The target was a MaoC family dehydratase from an unclassified Saccharopolyspora, possibly one domain of a larger protein. Its site combined short helices, exposed loops and a strand, offering hydrophobic side chains, charged groups and open backbone to a 119-residue nanobody.

Target sequence: MTEAGEQLPEHRIGPVSAEKMKTMSALMRDANPIHFDESAVRALGLGERVINQGPLNQAYVLDMLSRWAGGADRVRGVRLRYLGTVFAGDHLCARGTVREVADEEGRRVAICDVQLDVLGGRTVLSGTATVLLEENR

Starting nanobody: QVQLVESGGGLVQAGGSLRLSCGASGTDYAPALMGWYRQASGKQRELVASIAERGYTRYADSVKGRFTISRDNAKNTVYLQMNSLKPEDTAVYYCKALRLEWTPLYDYWGQGTQVTVSS

Residues are numbered sequentially along each chain, not by an antibody scheme, and every substitution was in the nanobody. Nothing was measured in a lab: all structures and effects were computed. The starting design served as the current lead until a variant surpassed it.

Y29W/A52S/Y56L left predicted binding unchanged. In CDR2, Tyr56 had lain against the target's Gly45, Gly47 and Glu48 and hydrogen-bonded to Glu48, whereas leucine kept only Gly47. Ser52 just grazed target Leu46, where alanine had packed, and in CDR1, Trp29 gave up target Leu83 for a faint touch on Tyr82. The thinner contacts did not explain the tie, and the substitutions were not kept.

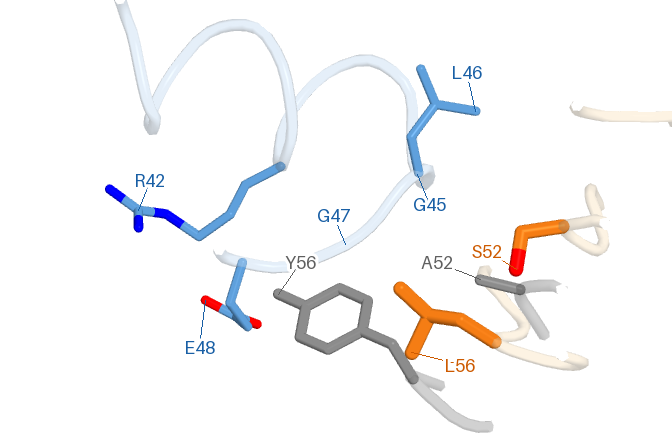
Y56L and A52S beside target Arg42 and Gly45 to Glu48, with old side chains gray, new ones orange and target residues blue. These views use one predicted model apiece and draw its polar contacts as dashes; the text counts only contacts that most of the models share.

With L100T/L105A, predicted binding was greatly reduced, and no reliable complex emerged. Both leucines sat in CDR3: Leu100 had packed against the target's Ile51, Tyr82 and Thr85, while Leu105 only brushed its Leu44. Losing hydrophobic bulk at the better-engaged position 100 was a plausible cause, though neither change was tested alone.

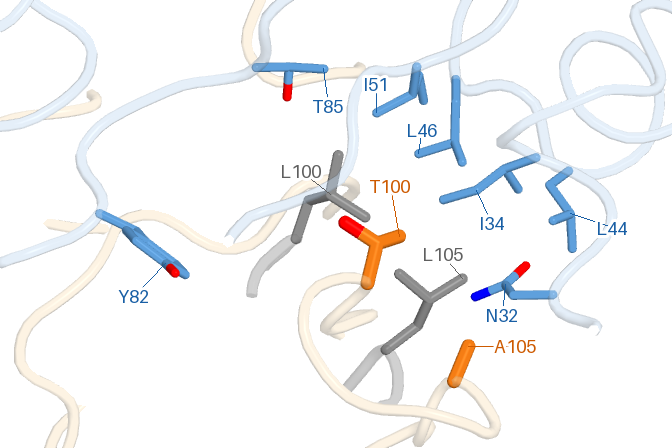
L100T and L105A near target Ile34, Leu44, Leu46, Ile51, Tyr82 and Thr85.

P104Q improved predicted binding and became the current lead. Neither proline nor glutamine held a steady target contact at this stage, but their CDR3 neighbours gained some. Trp102 formed a backbone-to-backbone hydrogen bond with target Gly54, and Thr103 packed on target Asp30 while its backbone bonded to Asn32. Removing proline's constraint probably let the loop settle, outweighing the loss of the Tyr56 bond to target Glu48 and of Leu100's packing on target Ile51.

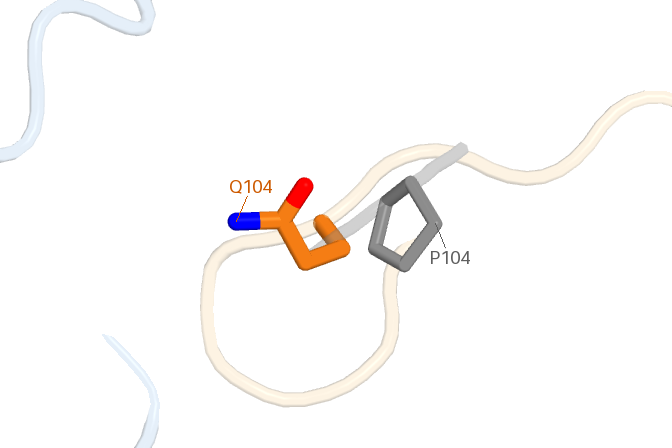
P104Q, with no target residue close enough to be drawn.

L33R/L98F/L100R sharply reduced predicted binding, leaving no trustworthy pose. The binder's Leu33 had rested on target Gly45, Leu98 on Leu46, and Leu100 on Ile34 and Tyr82. Long, charged arginines were likely a poor match for these mostly nonpolar surfaces, although the larger phenylalanine could also have contributed.

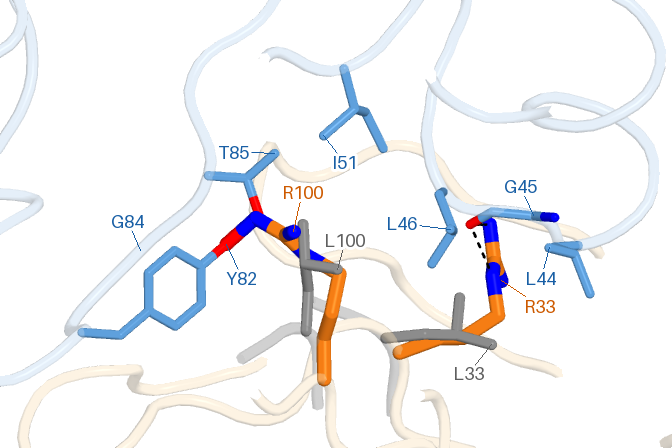
L100R and L33R near target Leu44, Gly45, Leu46, Ile51, Tyr82 and Thr85.

Predicted binding improved with L33G/A52G, which was carried forward. Gly33 in CDR1 lost leucine's packing on target Gly45, and Gly52 in CDR2 traded alanine's contact with Leu46 for a backbone-to-backbone hydrogen bond with Gly45. Binder Tyr56, Arg58 and Thr103 gained packing on target Arg42, Ala43 and Pro55, respectively, while Thr103 stopped packing on Asp30 and Leu105 left Ile34. Together the glycines seemed to let the target's loop come closer.

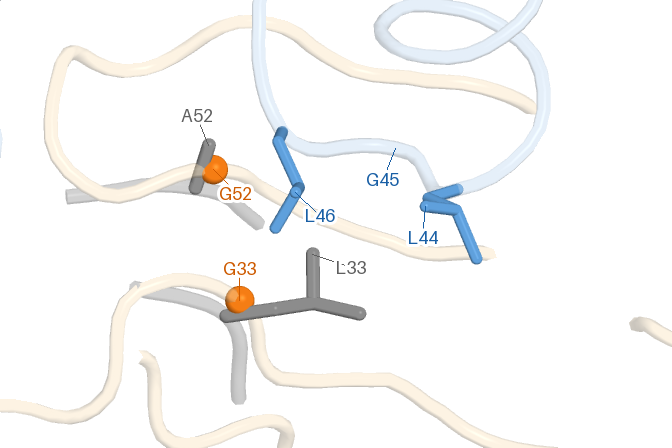
A52G and L33G facing target Leu44, Gly45 and Leu46.

P31F/R58K/E101R also improved predicted binding, making it the current lead. Lys58 in CDR2 kept arginine's hydrogen bond to the target's Ala43 backbone and its packing on Gly45, but not the bond to Arg42. Neither Phe31 in CDR1 nor Arg101 in CDR3 contacted the target steadily, and the residues they replaced had done little there.

The gains appeared next door. Binder Ala30 paired backbones with target Leu83, Arg99 bonded to the backbone of target Tyr82, and Trp102 packed on that tyrosine. Meanwhile, binder Glu53 lost its salt bridge to Arg122, and Leu98 and Leu100 loosened from Leu46 and Tyr82. The loops may have reshaped, but no single substitution could be credited.

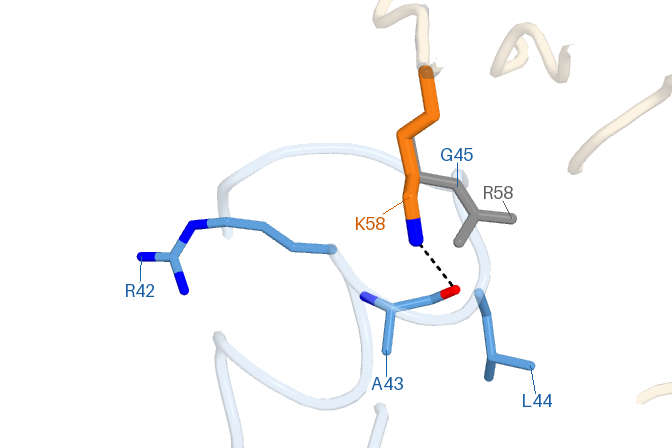
R58K alongside target Arg42, Ala43, Leu44 and Gly45.

R54G/K58E reduced predicted binding by a wide margin. Arg54 in CDR2 had bonded to the target's Thr85 backbone, lain on Phe87 and formed a salt bridge with Asp90, all of which glycine lost. Glu58 barely reached target Arg42 and, having no side-chain donor, could not replace lysine's bond to the Ala43 backbone. Either loss could have been costly.

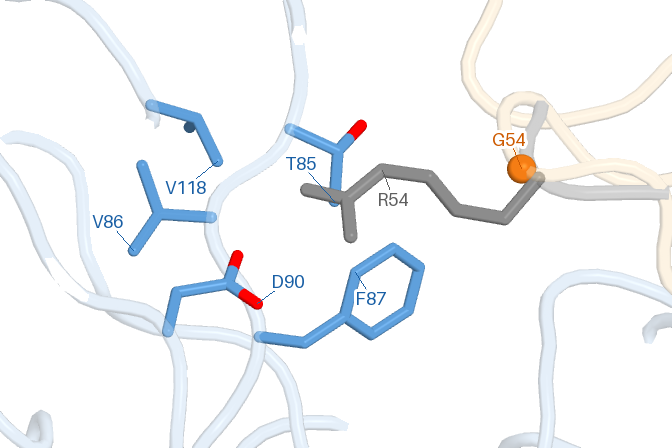
R54G near target Thr85, Val86, Phe87, Asp90 and Val118.

For D28Y/Y56N, predicted binding was reduced. Tyr28 in CDR1 packed on target Arg81 but could not form aspartate's salt bridge. Asn56 retained only target Gly47 from the broad patch tyrosine had covered, and binder Arg99 lost its bond to Tyr82. Recovered contacts with target Arg122 and Leu46 apparently did not compensate.

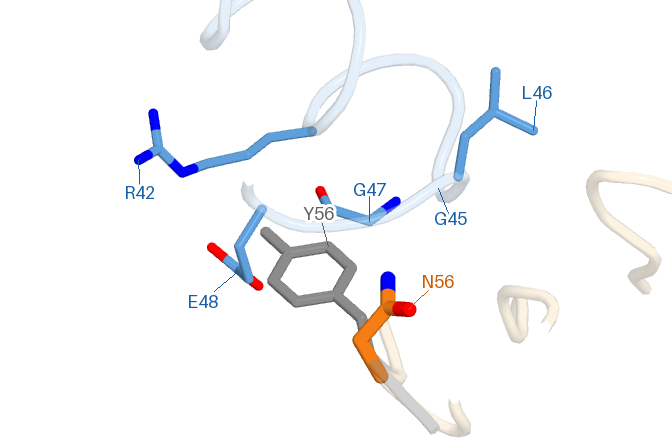
Y56N beside target Arg42 and Gly45 to Glu48.

L100Y made no appreciable difference to predicted binding. Leu100 had by then only light contacts, whereas tyrosine packed on the target's Ile34, His35, Ile51 and Tyr82 and hydrogen-bonded to His35. However, binder Thr103 lost its hydrogen bonds to target Asp30, Asn32 and His35. The ring seemed to gain its contacts at that residue's expense, and the current lead kept leucine.

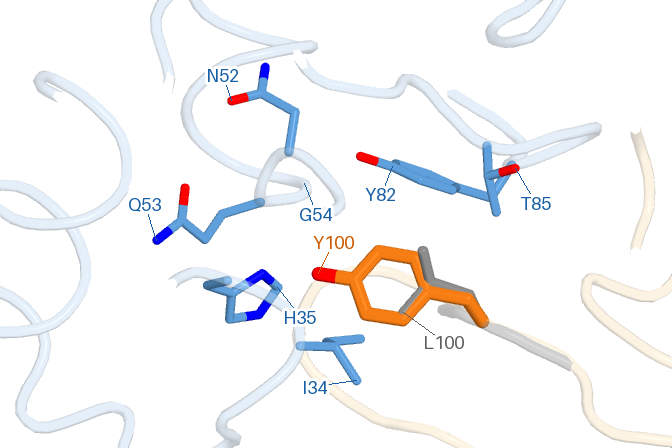
L100Y among target Ile34, His35, Asn52, Gln53, Gly54, Tyr82 and Thr85.

A large reduction in predicted binding followed G52M/L100A, for which no dependable pose was found. Methionine added bulk where Gly52 had met the target's Gly45 backbone, and alanine withdrew the side chain lying near its Ile34, Ile51, Asn52 and Thr85. Crowding at one position and a gap at the other were both possible explanations.

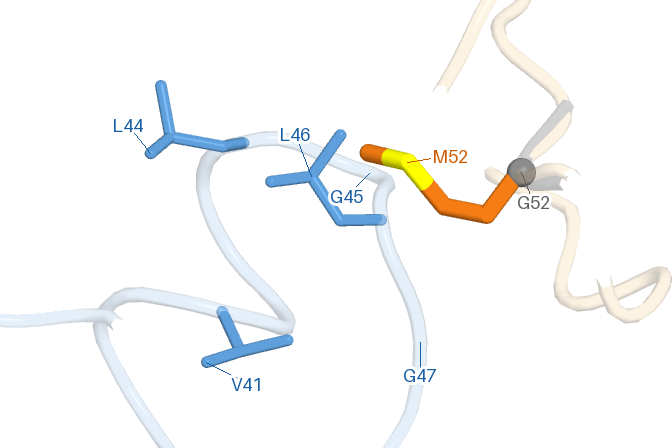
G52M laid onto the earlier design's pose, near target Val41 and Leu44 to Gly47.

G52Q on its own reduced predicted binding. Glutamine bonded to the target's Leu46 backbone and packed on Leu46 and Phe87, but glycine's backbone bond with Gly45 disappeared. Binder Tyr56 also left target Arg42, and Arg99 lost its bond to Tyr82. A close backbone approach appeared to be worth more here than added side-chain contacts.

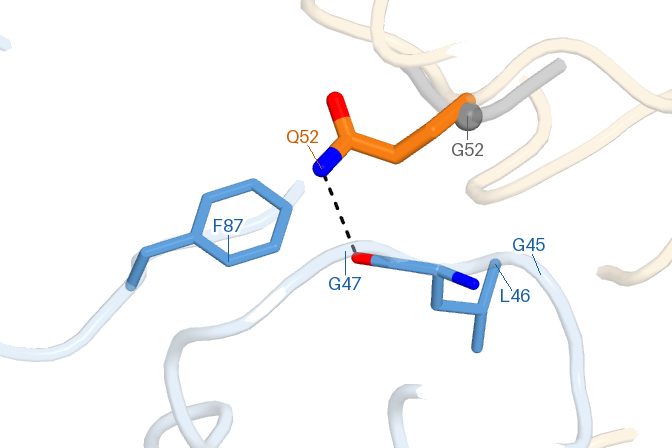
Q in place of G at binder position 52, near target Gly45, Leu46, Gly47 and Phe87.

D28G/I51D strongly reduced predicted binding. Gly28 lost the salt bridge with target Arg81, binder Tyr29 stopped packing on target Leu83, and Ala30 lost its backbone bond there. Binder position 51, in CDR2, only skimmed target Gly45 before and after. That isoleucine usually points into a nanobody's core, so aspartate may have disturbed the loop from beneath, consistent with the rearranged contacts of binder Glu53.

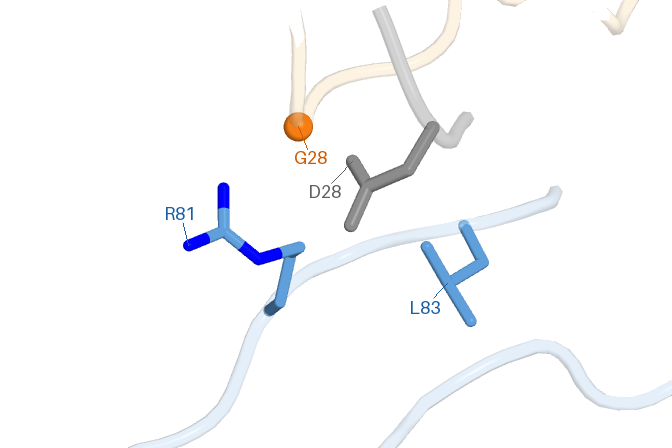
D28G near target Arg81 and Leu83.

Predicted binding was much reduced by R54K/T103S, despite their conservative chemistry. Lys54 kept the contacts with target Phe87 and Asp90 but lost the bond to the Thr85 backbone. Ser103 preserved threonine's hydrogen bonds yet no longer packed on target Met28, Gln53 or Pro55, and binder Arg99 again lost Tyr82. Arginine's guanidinium group, threonine's methyl group, or both probably mattered beyond charge and polarity.

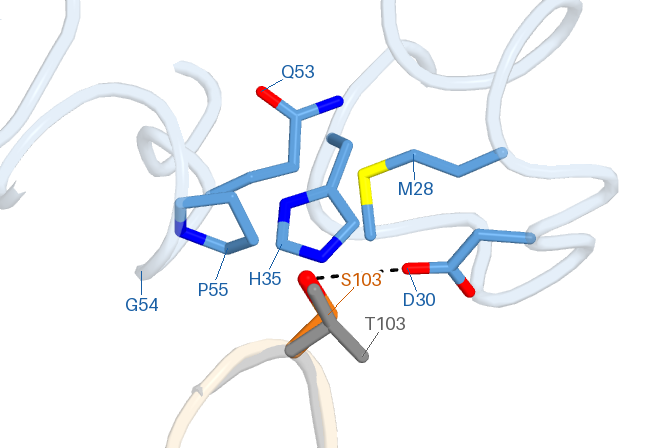
T103S among target Met28, Asp30, His35, Gln53, Gly54 and Pro55.

Y29N/Y56M reduced predicted binding. Met56 covered the same target residues as tyrosine, while Asn29 packed on target Tyr82 instead of Leu83. Binder Lys58 lost its packing on Gly45, and Arg99 its bond to Tyr82. Since leucine at 56 had been tolerated in an earlier combination, the polar residue at 29 was a reasonable but unproven suspect.

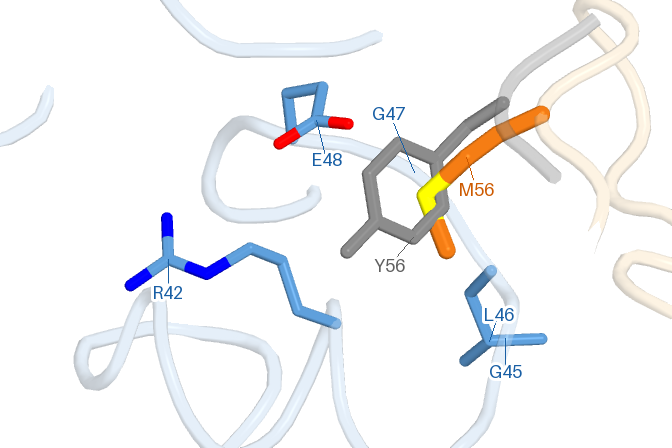
Y56M beside target Arg42 and Gly45 to Glu48.

With S50D/G52S/L98W, predicted binding was heavily reduced. Trp98 in CDR3, replacing a lightly engaged leucine, bonded to the target's Leu44 and Gly45 backbone and packed on Gly45. Ser52 packed on Leu46 but forfeited glycine's backbone bond, and Asp50 placed a charge near Gly45 with no evident partner. Binder Tyr56 left Gly45, and Lys58 switched from target Ala43 to Arg42, suggesting that the combination displaced CDR2.

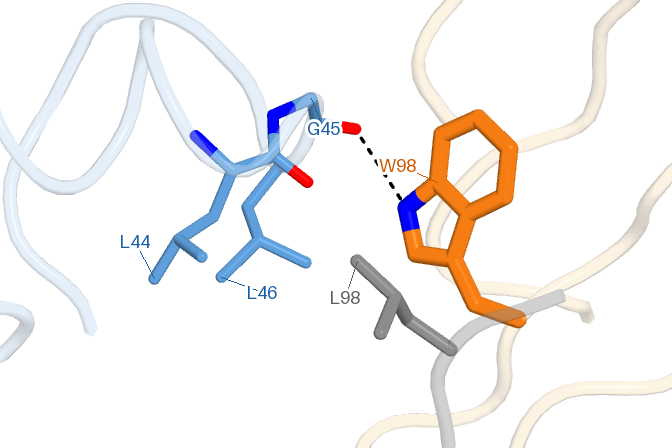
L98W facing target Leu44, Gly45 and Leu46.

The best design overall carried P31F/L33G/A52G/R58K/E101R/P104Q. Its predicted binding was greatly improved over the start, and its interface was modelled with confidence.

Final nanobody: QVQLVESGGGLVQAGGSLRLSCGASGTDYAFAGMGWYRQASGKQRELVASIGERGYTKYADSVKGRFTISRDNAKNTVYLQMNSLKPEDTAVYYCKALRLRWTQLYDYWGQGTQVTVSS

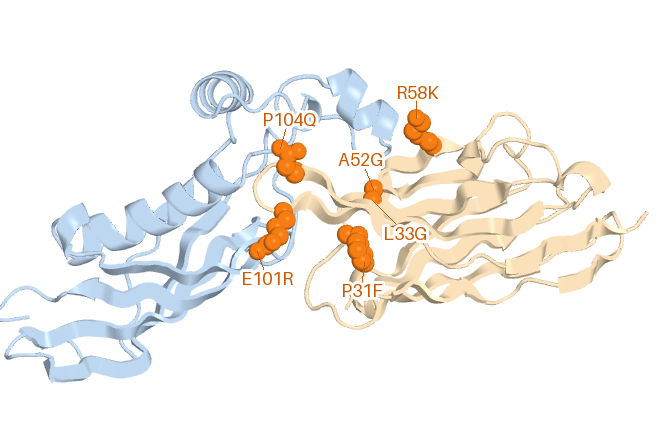
The final complex, with the target pale blue, the binder pale orange and side chains that differ from the start as orange spheres.

For this target, the predictions favored a binder that could reach exposed backbone. In CDR2, that meant glycine at 52 against target Gly45, accompanied by glycine at 33 in CDR1. Arg54 spanned target Thr85, Phe87 and Asp90, with binder Glu53 also bonding to Thr85. A large side chain at 56 covered the target's Arg42 to Glu48 stretch, and a basic donor at 58 reached its Ala43 backbone. In CDR1, the favored arrangement set acidic Asp28 against target Arg81, with Tyr29 and the Ala30 backbone on Leu83.

In CDR3, the predictions favored Arg99 at the target's Tyr82 backbone, Trp102 across its Gly54, Pro55, Gln58 and Tyr82, and Thr103 combining packing with hydrogen bonds around its Asp30 and His35. Glutamine was preferred to proline at 104, where it ultimately bonded to target Asp30. Leu105 lay on target Ile34 and Leu46, and position 100 accepted leucine or tyrosine.

The clearest thing to avoid was a long side chain at 52. Combined substitutions also argued, less directly, against small or charged residues at 100, acids at 50, 51 or 58, and replacing Asp28, Arg54 or Thr103. Extra side-chain contacts did not improve predicted binding when they displaced established backbone hydrogen bonds.